Biochemist: The target is a bacterial ChrB C-terminal domain-containing protein: MKWVTRERPKIDRIACPWLIARFIDDAPEFLYVPAKDVLAVAEAQGAVPYDIPGVELSHVGELCSFDALLAKYKLDAPPLQQLAAIVRGADTSRLDLTPQSAGLYAISLGLSKKFSDDHEMLRYGMVMYDALYAWCESR

The starting minibinder has 65 residues: PNLAEQIAIYNRHLARLMALLRKLEAGTITKAEKSEYYDLMVIVTRDKALVERTRAELRRRGLQQ

The two are predicted to dock like this:
Amino acid sequence: MKWVTRERPKIDRIACPWLIARFIDDAPEFLYVPAKDVLAVAEAQGAVPYDIPGVELSHVGELCSFDALLAKYKLDAPPLQQLAAIVRGADTSRLDLTPQSAGLYAISLGLSKKFSDDHEMLRYGMVMYDALYAWCESR
Amino acid sequence: PNLAEQIAIYNRHLARLMALLRKLEAGTITKAEKSEYYDLMVIVTRDKALVERTRAELRRRGLQQ
Repeated sequence: MKWVTRERPKIDRIACPWLIARFIDDAPEFLYVPAKDVLAVAEAQGAVPYDIPGVELSHVGELCSFDALLAKYKLDAPPLQQLAAIVRGADTSRLDLTPQSAGLYAISLGLSKKFSDDHEMLRYGMVMYDALYAWCESR
Repeated sequence: PNLAEQIAIYNRHLARLMALLRKLEAGTITKAEKSEYYDLMVIVTRDKALVERTRAELRRRGLQQ
């Protein structure tokens, strides 16, 4: 399945592809386009849009797009709940929500500065989230 | 429903969702409330998306008054 969001990653735009690839879609294709083009690309290519205004898979109130995906696909395992709080803290500027939220925020912004290619950045973001999830599983 | 009605529905559902989020983060949420939280999250994200699409349509048509 194809998934599309705006280019230039934020926390949710790395966290959401990880969740999709590991728990939702066994053969995902991720597309990054300018924000103004996301809905047109979604329609033209049959892609699911996420983390943009006007779509269901986006932030709401103090909840991020990661939370929306967990709810839609009924993913409630305890390690995912712990990861969700970490991501929510980082993505909603509540850096004290969990001990890990500020660290995730800093590293996620660092990945964006280090890599101008969103797909290359995502490859490293996938490793980061695999490691963080493994840590959540051991709690 | 018109934009004003969509916003009213969204705000009512969002207020309840945020109350449930406070309980989740404080560790005081019950099993029934957690089930409500997940169901309501889907509802509220749909409500918000609808409001945003209606606003964008009105803006595009020049009917934002």

Where do they meet?

Structural biologist: Two binder helices cover the target's loop residues from Pro53 to Leu63 and the helix bearing Asp67 and Ala71, reaching across to its Arg88 and Arg94. All the structures and outcomes here are computed predictions, plausible but unconfirmed by measurement.

Biochemist: Where does a mutant with threonine in place of Arg22 and tyrosine in place of Met41 land relative to the start?

Structural biologist: Far below it, with no reliable binding geometry predicted. Binder Arg22 has no steady contact, while Met41, on helix 2, nestles among target Leu63, Asp67, Ala68 and Ala71. A rigid ring may fit poorly there, though either substitution could contribute. The start remains our baseline.

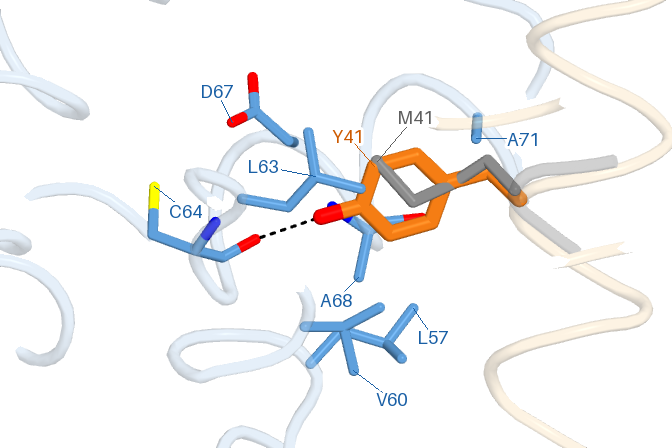
Tyrosine in place of binder Met41, with the old side chain gray, the new orange, and target residues including Leu63, Asp67 and Ala71 blue. Here and below, any dashes link polar atoms that lie close in one sampled model; only those that persist from model to model count as bonds in the text.

Biochemist: Does the binder lose affinity with lysine in place of Thr45 and isoleucine in place of Ala49?

Structural biologist: Yes, predicted affinity falls, and the placement becomes uncertain. Binder Thr45 hydrogen-bonds to the backbone of target Glu56, and binder Ala49 lies against that same loop. Larger side chains may crowd this close approach.

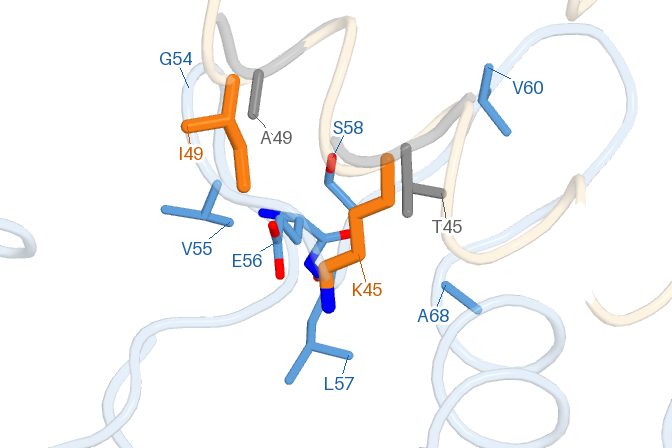
Lysine and isoleucine in place of binder Thr45 and Ala49, overlaid on the baseline pose near target Gly54, Glu56 and Val60.

Biochemist: With glutamate in place of Met41, would binding suffer?

Structural biologist: Yes, severely, according to the model, which finds no convincing complex. This lone substitution probably buries a charge against target Leu63 and Ala71, beside the target's already negative Asp67.

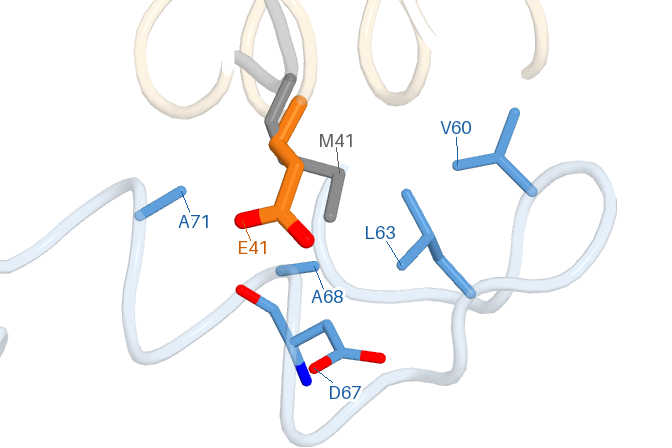
Glutamate in place of binder Met41, overlaid on the baseline pose near target Leu63, Asp67 and Ala71.

Biochemist: Say what aspartate in place of Leu21 and valine in place of Thr45 do to the interaction.

Structural biologist: They are predicted to loosen it greatly, leaving no dependable arrangement. Binder Leu21, on helix 1, rests against target Glu62, Leu63 and Arg88, where aspartate would offer less nonpolar surface. Valine lacks threonine's hydrogen-bonding hydroxyl. The two effects can't be separated.

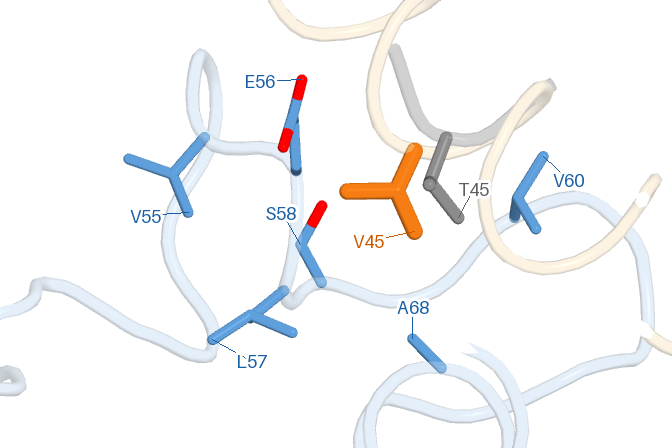
Valine in place of binder Thr45, overlaid on the baseline pose near target Glu56 and Val60.

Biochemist: True or false: methionine in place of Leu21, with leucine in place of Arg22, strengthens binding.

Structural biologist: False; predicted binding is much weaker, and the docking is unresolved. Methionine is still nonpolar, so shape may matter at binder position 21, or losing Arg22 may cost a favorable charge despite its lack of steady contacts.

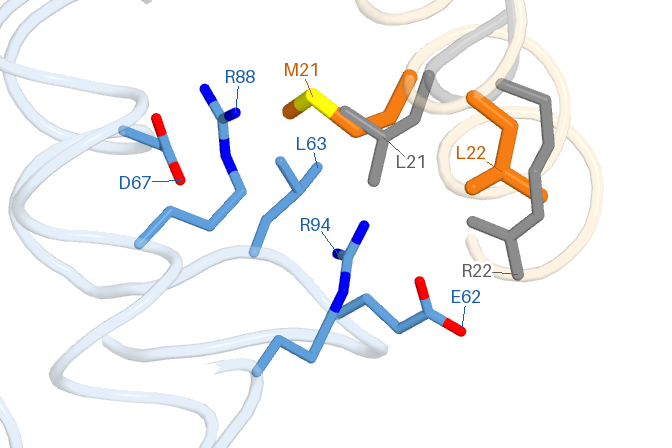
Methionine and leucine in place of binder Leu21 and Arg22, overlaid on the baseline pose near target Glu62, Leu63 and Arg88.

Biochemist: Does tyrosine in place of Val42 leave affinity intact?

Structural biologist: Yes, predicted affinity is about the same. The side chain trades target Ala71 for Lys74, and gains and losses elsewhere seem to cancel. The substitution isn't kept.

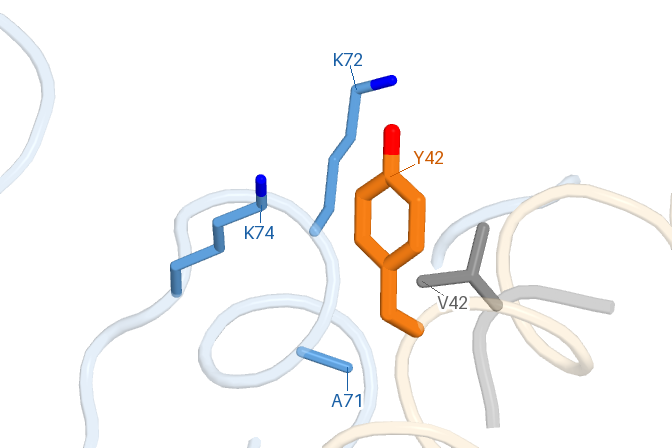
Tyrosine in place of binder Val42, near target Ala71, Lys72 and Lys74.

Biochemist: Where does the mutant with leucine in place of both Tyr37 and Arg53 land?

Structural biologist: Far below the baseline, without a trustworthy predicted complex. Binder Tyr37 leans on target Leu63, and binder Arg53 hydrogen-bonds to the backbone of target Gly54. Leucine has neither the ring nor the polar tip, and either loss might matter.

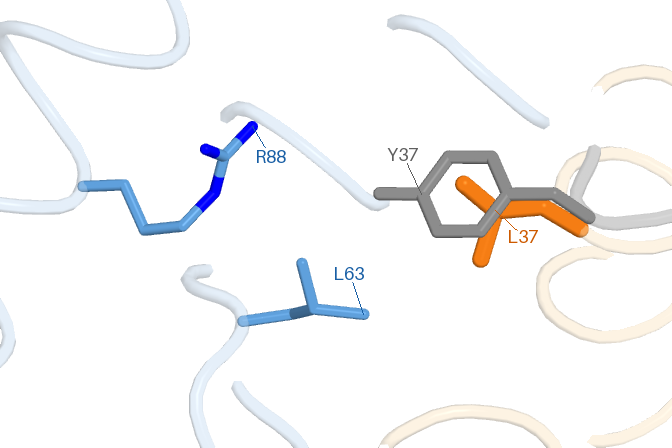
Leucine in place of binder Tyr37, overlaid on the baseline pose near target Leu63 and Arg88.

Biochemist: Does glycine in place of Thr45 cost affinity?

Structural biologist: No, it brings a large predicted gain and becomes the baseline. Threonine's hydrogen bond disappears, and glycine only grazes target Val55, Glu56 and Val60. Glycine usually destabilizes helices, but removing the side chain may let this one settle more comfortably against the loop.

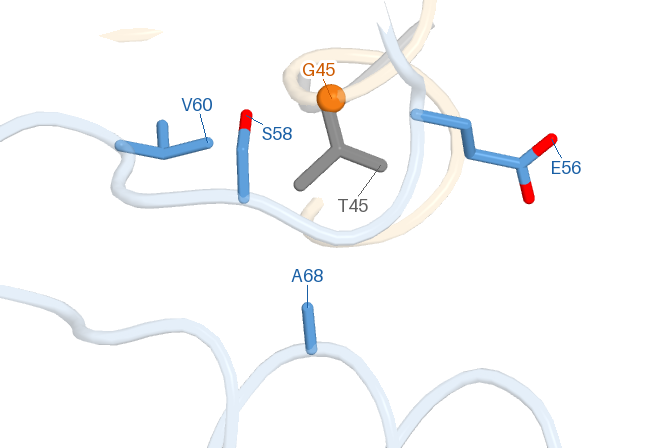
Glycine in place of binder Thr45, near target Glu56, Ser58 and Val60.

Biochemist: Would binding suffer with glutamate in place of Met18 and asparagine in place of Gly45?

Structural biologist: Yes, it is expected to. Binder Met18 covers target Gly61, Glu62 and Leu63; glutamate keeps only Glu62, bonding to its backbone but bringing like charges together. Asparagine restores the backbone hydrogen bond to target Glu56, while binder Arg46 loses its salt bridge to that residue. Repulsion or renewed crowding could be responsible.

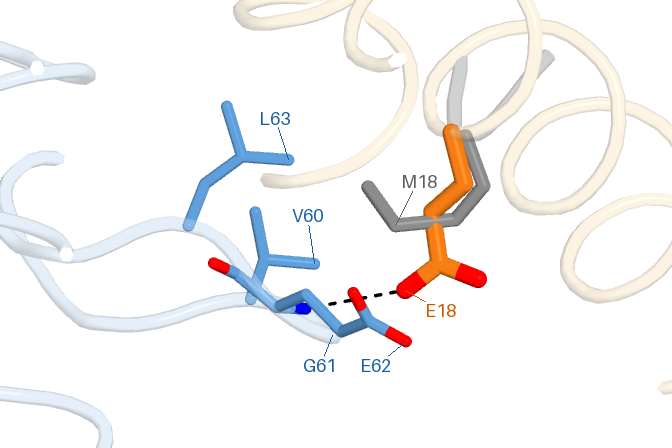
Glutamate in place of binder Met18, near target Gly61, Glu62 and Leu63.

Biochemist: What do asparagine in place of Leu21 and lysine in place of Tyr38 do to the interaction?

Structural biologist: They loosen it sharply in the prediction, and no clear binding mode remains. In the baseline, binder Tyr38 lies across target Ala71 and Lys74 through Asp76, hydrogen-bonding to the target's Gln81 and Leu75 backbone. Lysine probably can't reproduce that, and asparagine removes a nonpolar side chain too.

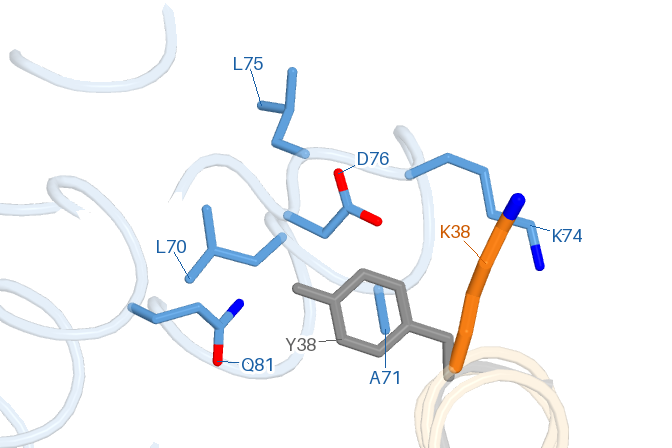
Lysine in place of binder Tyr38, overlaid on the baseline pose near target Leu75, Asp76 and Gln81.

Biochemist: True or false: tryptophan in place of Glu25 strengthens binding.

Structural biologist: False; modelled binding is far weaker, with the binder's position in doubt. Binder Glu25 forms salt bridges with target Arg88 and Arg94. A bulky, neutral ring presumably suits that positive patch less well.

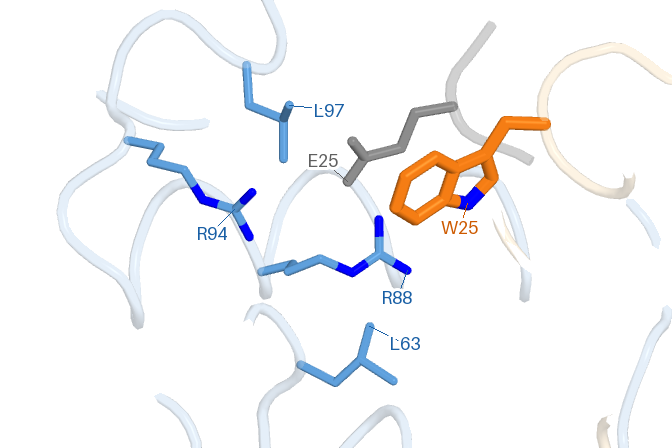
Tryptophan in place of binder Glu25, near target Arg88, Arg94 and Leu97.

Biochemist: Is affinity intact with tyrosine in place of Arg46 and asparagine in place of Arg53?

Structural biologist: No, predicted affinity drops steeply, and no reliable complex emerges. Tyrosine can't keep the salt bridge to target Glu56, and asparagine may be too short to reach target Gly54. Either could release the grip on this loop.

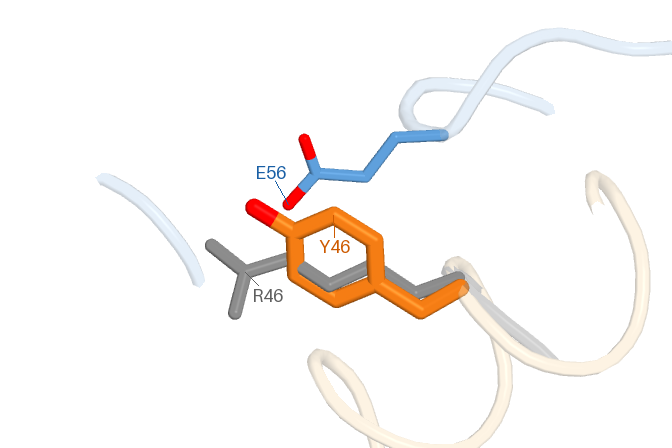
Tyrosine in place of binder Arg46, near target Glu56.

Biochemist: Where does the mutant with tyrosine in place of Leu21 and alanine in place of Val44 land?

Structural biologist: Far above the baseline in predicted binding, so both substitutions carry forward. Tyrosine retains leucine's contacts and adds a hydrogen bond to target Arg94, although binder Glu25 loses its bridge to target Arg88. Alanine largely withdraws from target Val60. The added bond, the reduced bulk or both may help.

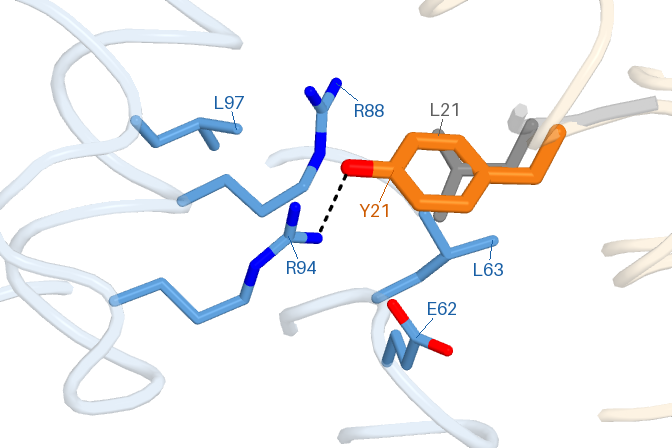
Tyrosine in place of binder Leu21, near target Glu62, Leu63, Arg88 and Arg94.

Biochemist: Is affinity lost with isoleucine in place of Leu24?

Structural biologist: No, computed affinity is preserved. Leucine only brushes target Gln81 and isoleucine has no lasting contact, suggesting a peripheral position. The baseline keeps leucine.

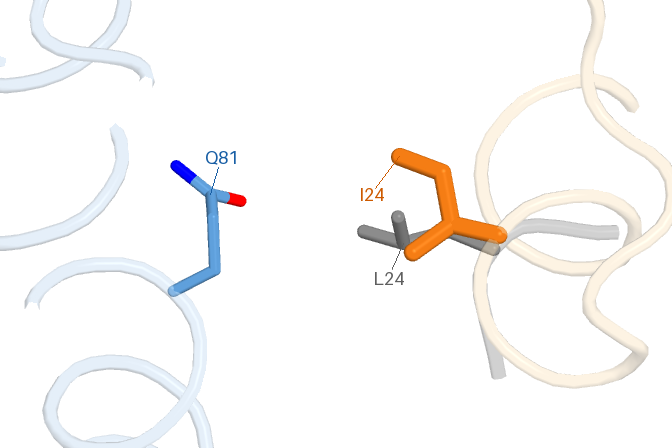
Isoleucine in place of binder Leu24, with target Gln81.

Biochemist: Would binding suffer with lysine in place of Met18 and valine in place of Leu40?

Structural biologist: No, predicted binding improves, and both join the baseline. Lysine gives up methionine's packing and scarcely reaches target Glu62, while binder Arg22 gains a salt bridge to that glutamate. Neither residue at binder position 40 steadily touches the target. Extra positive charge may help, but the same bridge appears in the weaker mutant carrying Glu18, so contacts don't fully explain the gain.

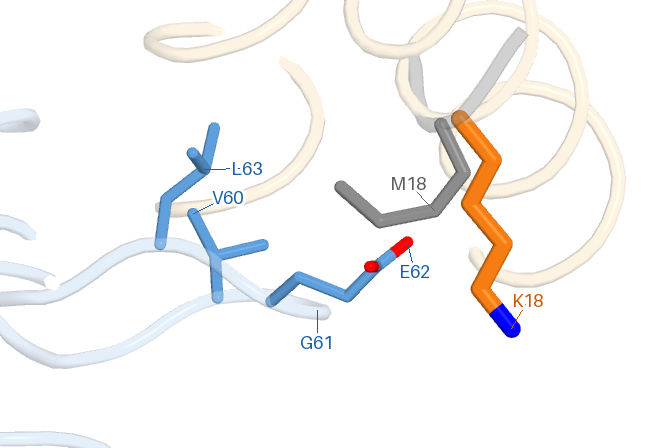
Lysine in place of binder Met18, near target Gly61, Glu62 and Leu63.

Biochemist: Say what lysine in place of Tyr21 and glutamine in place of Glu25 do.

Structural biologist: They greatly loosen the modelled interaction, leaving its geometry uncertain. Both original side chains engage target Arg94. Adding a positive charge and removing a negative one probably works against that arginine-rich patch.

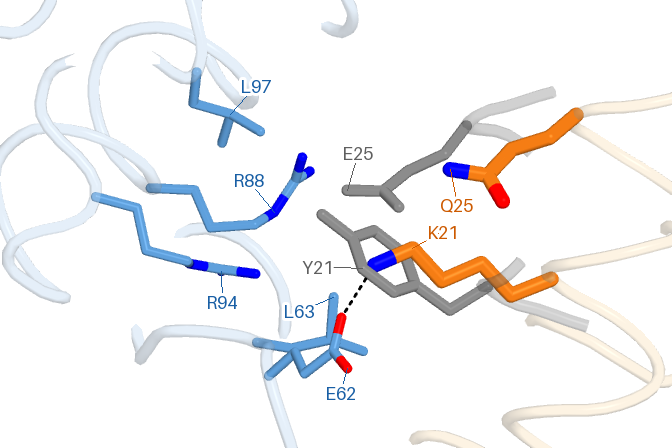
Lysine and glutamine in place of binder Tyr21 and Glu25, near target Arg88 and Arg94.

Biochemist: Which design comes out best overall?

Structural biologist: The one carrying Lys18, Tyr21, Val40, Ala44 and Gly45, with a confidently modelled interface and far better predicted binding than the start: PNLAEQIAIYNRHLARLKALYRKLEAGTITKAEKSEYYDVMVIAGRDKALVERTRAELRRRGLQQ

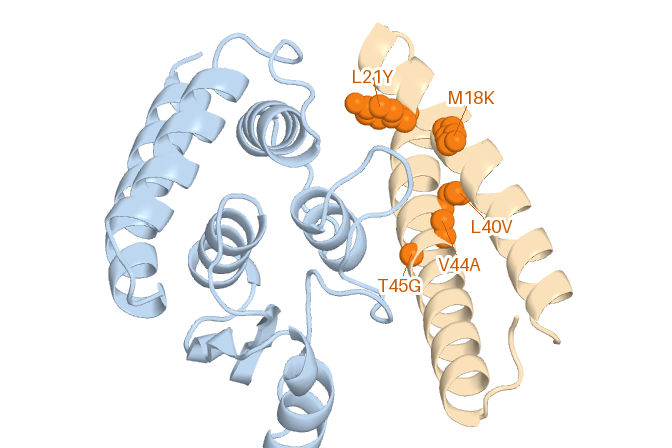
The final complex, with the target pale blue, the binder pale orange and side chains that differ from the start as orange spheres.

Biochemist: What does this target want from a binder?

Structural biologist: On binder helix 1, the predictions favor tyrosine at 21 and an acid at 25, facing the target's arginines, with positive residues near target Glu62. On helix 2, they favor nonpolar Met41 against target Leu63 and Ala71, aromatic Tyr38 reaching target Gln81, and arginines at 46 and 53 holding the target's Glu56 and Gly54. Small residues seem to suit binder positions 44, 45 and 49.

The clearest evidence concerns binder Glu25, Met41 and Gly45, where substitutions occur alone; the rest comes from pairs. The predictions argue against burying a charge at 41, removing the acid at 25, or adding bulk where helix 2 meets the target's loop, even for an extra hydrogen bond.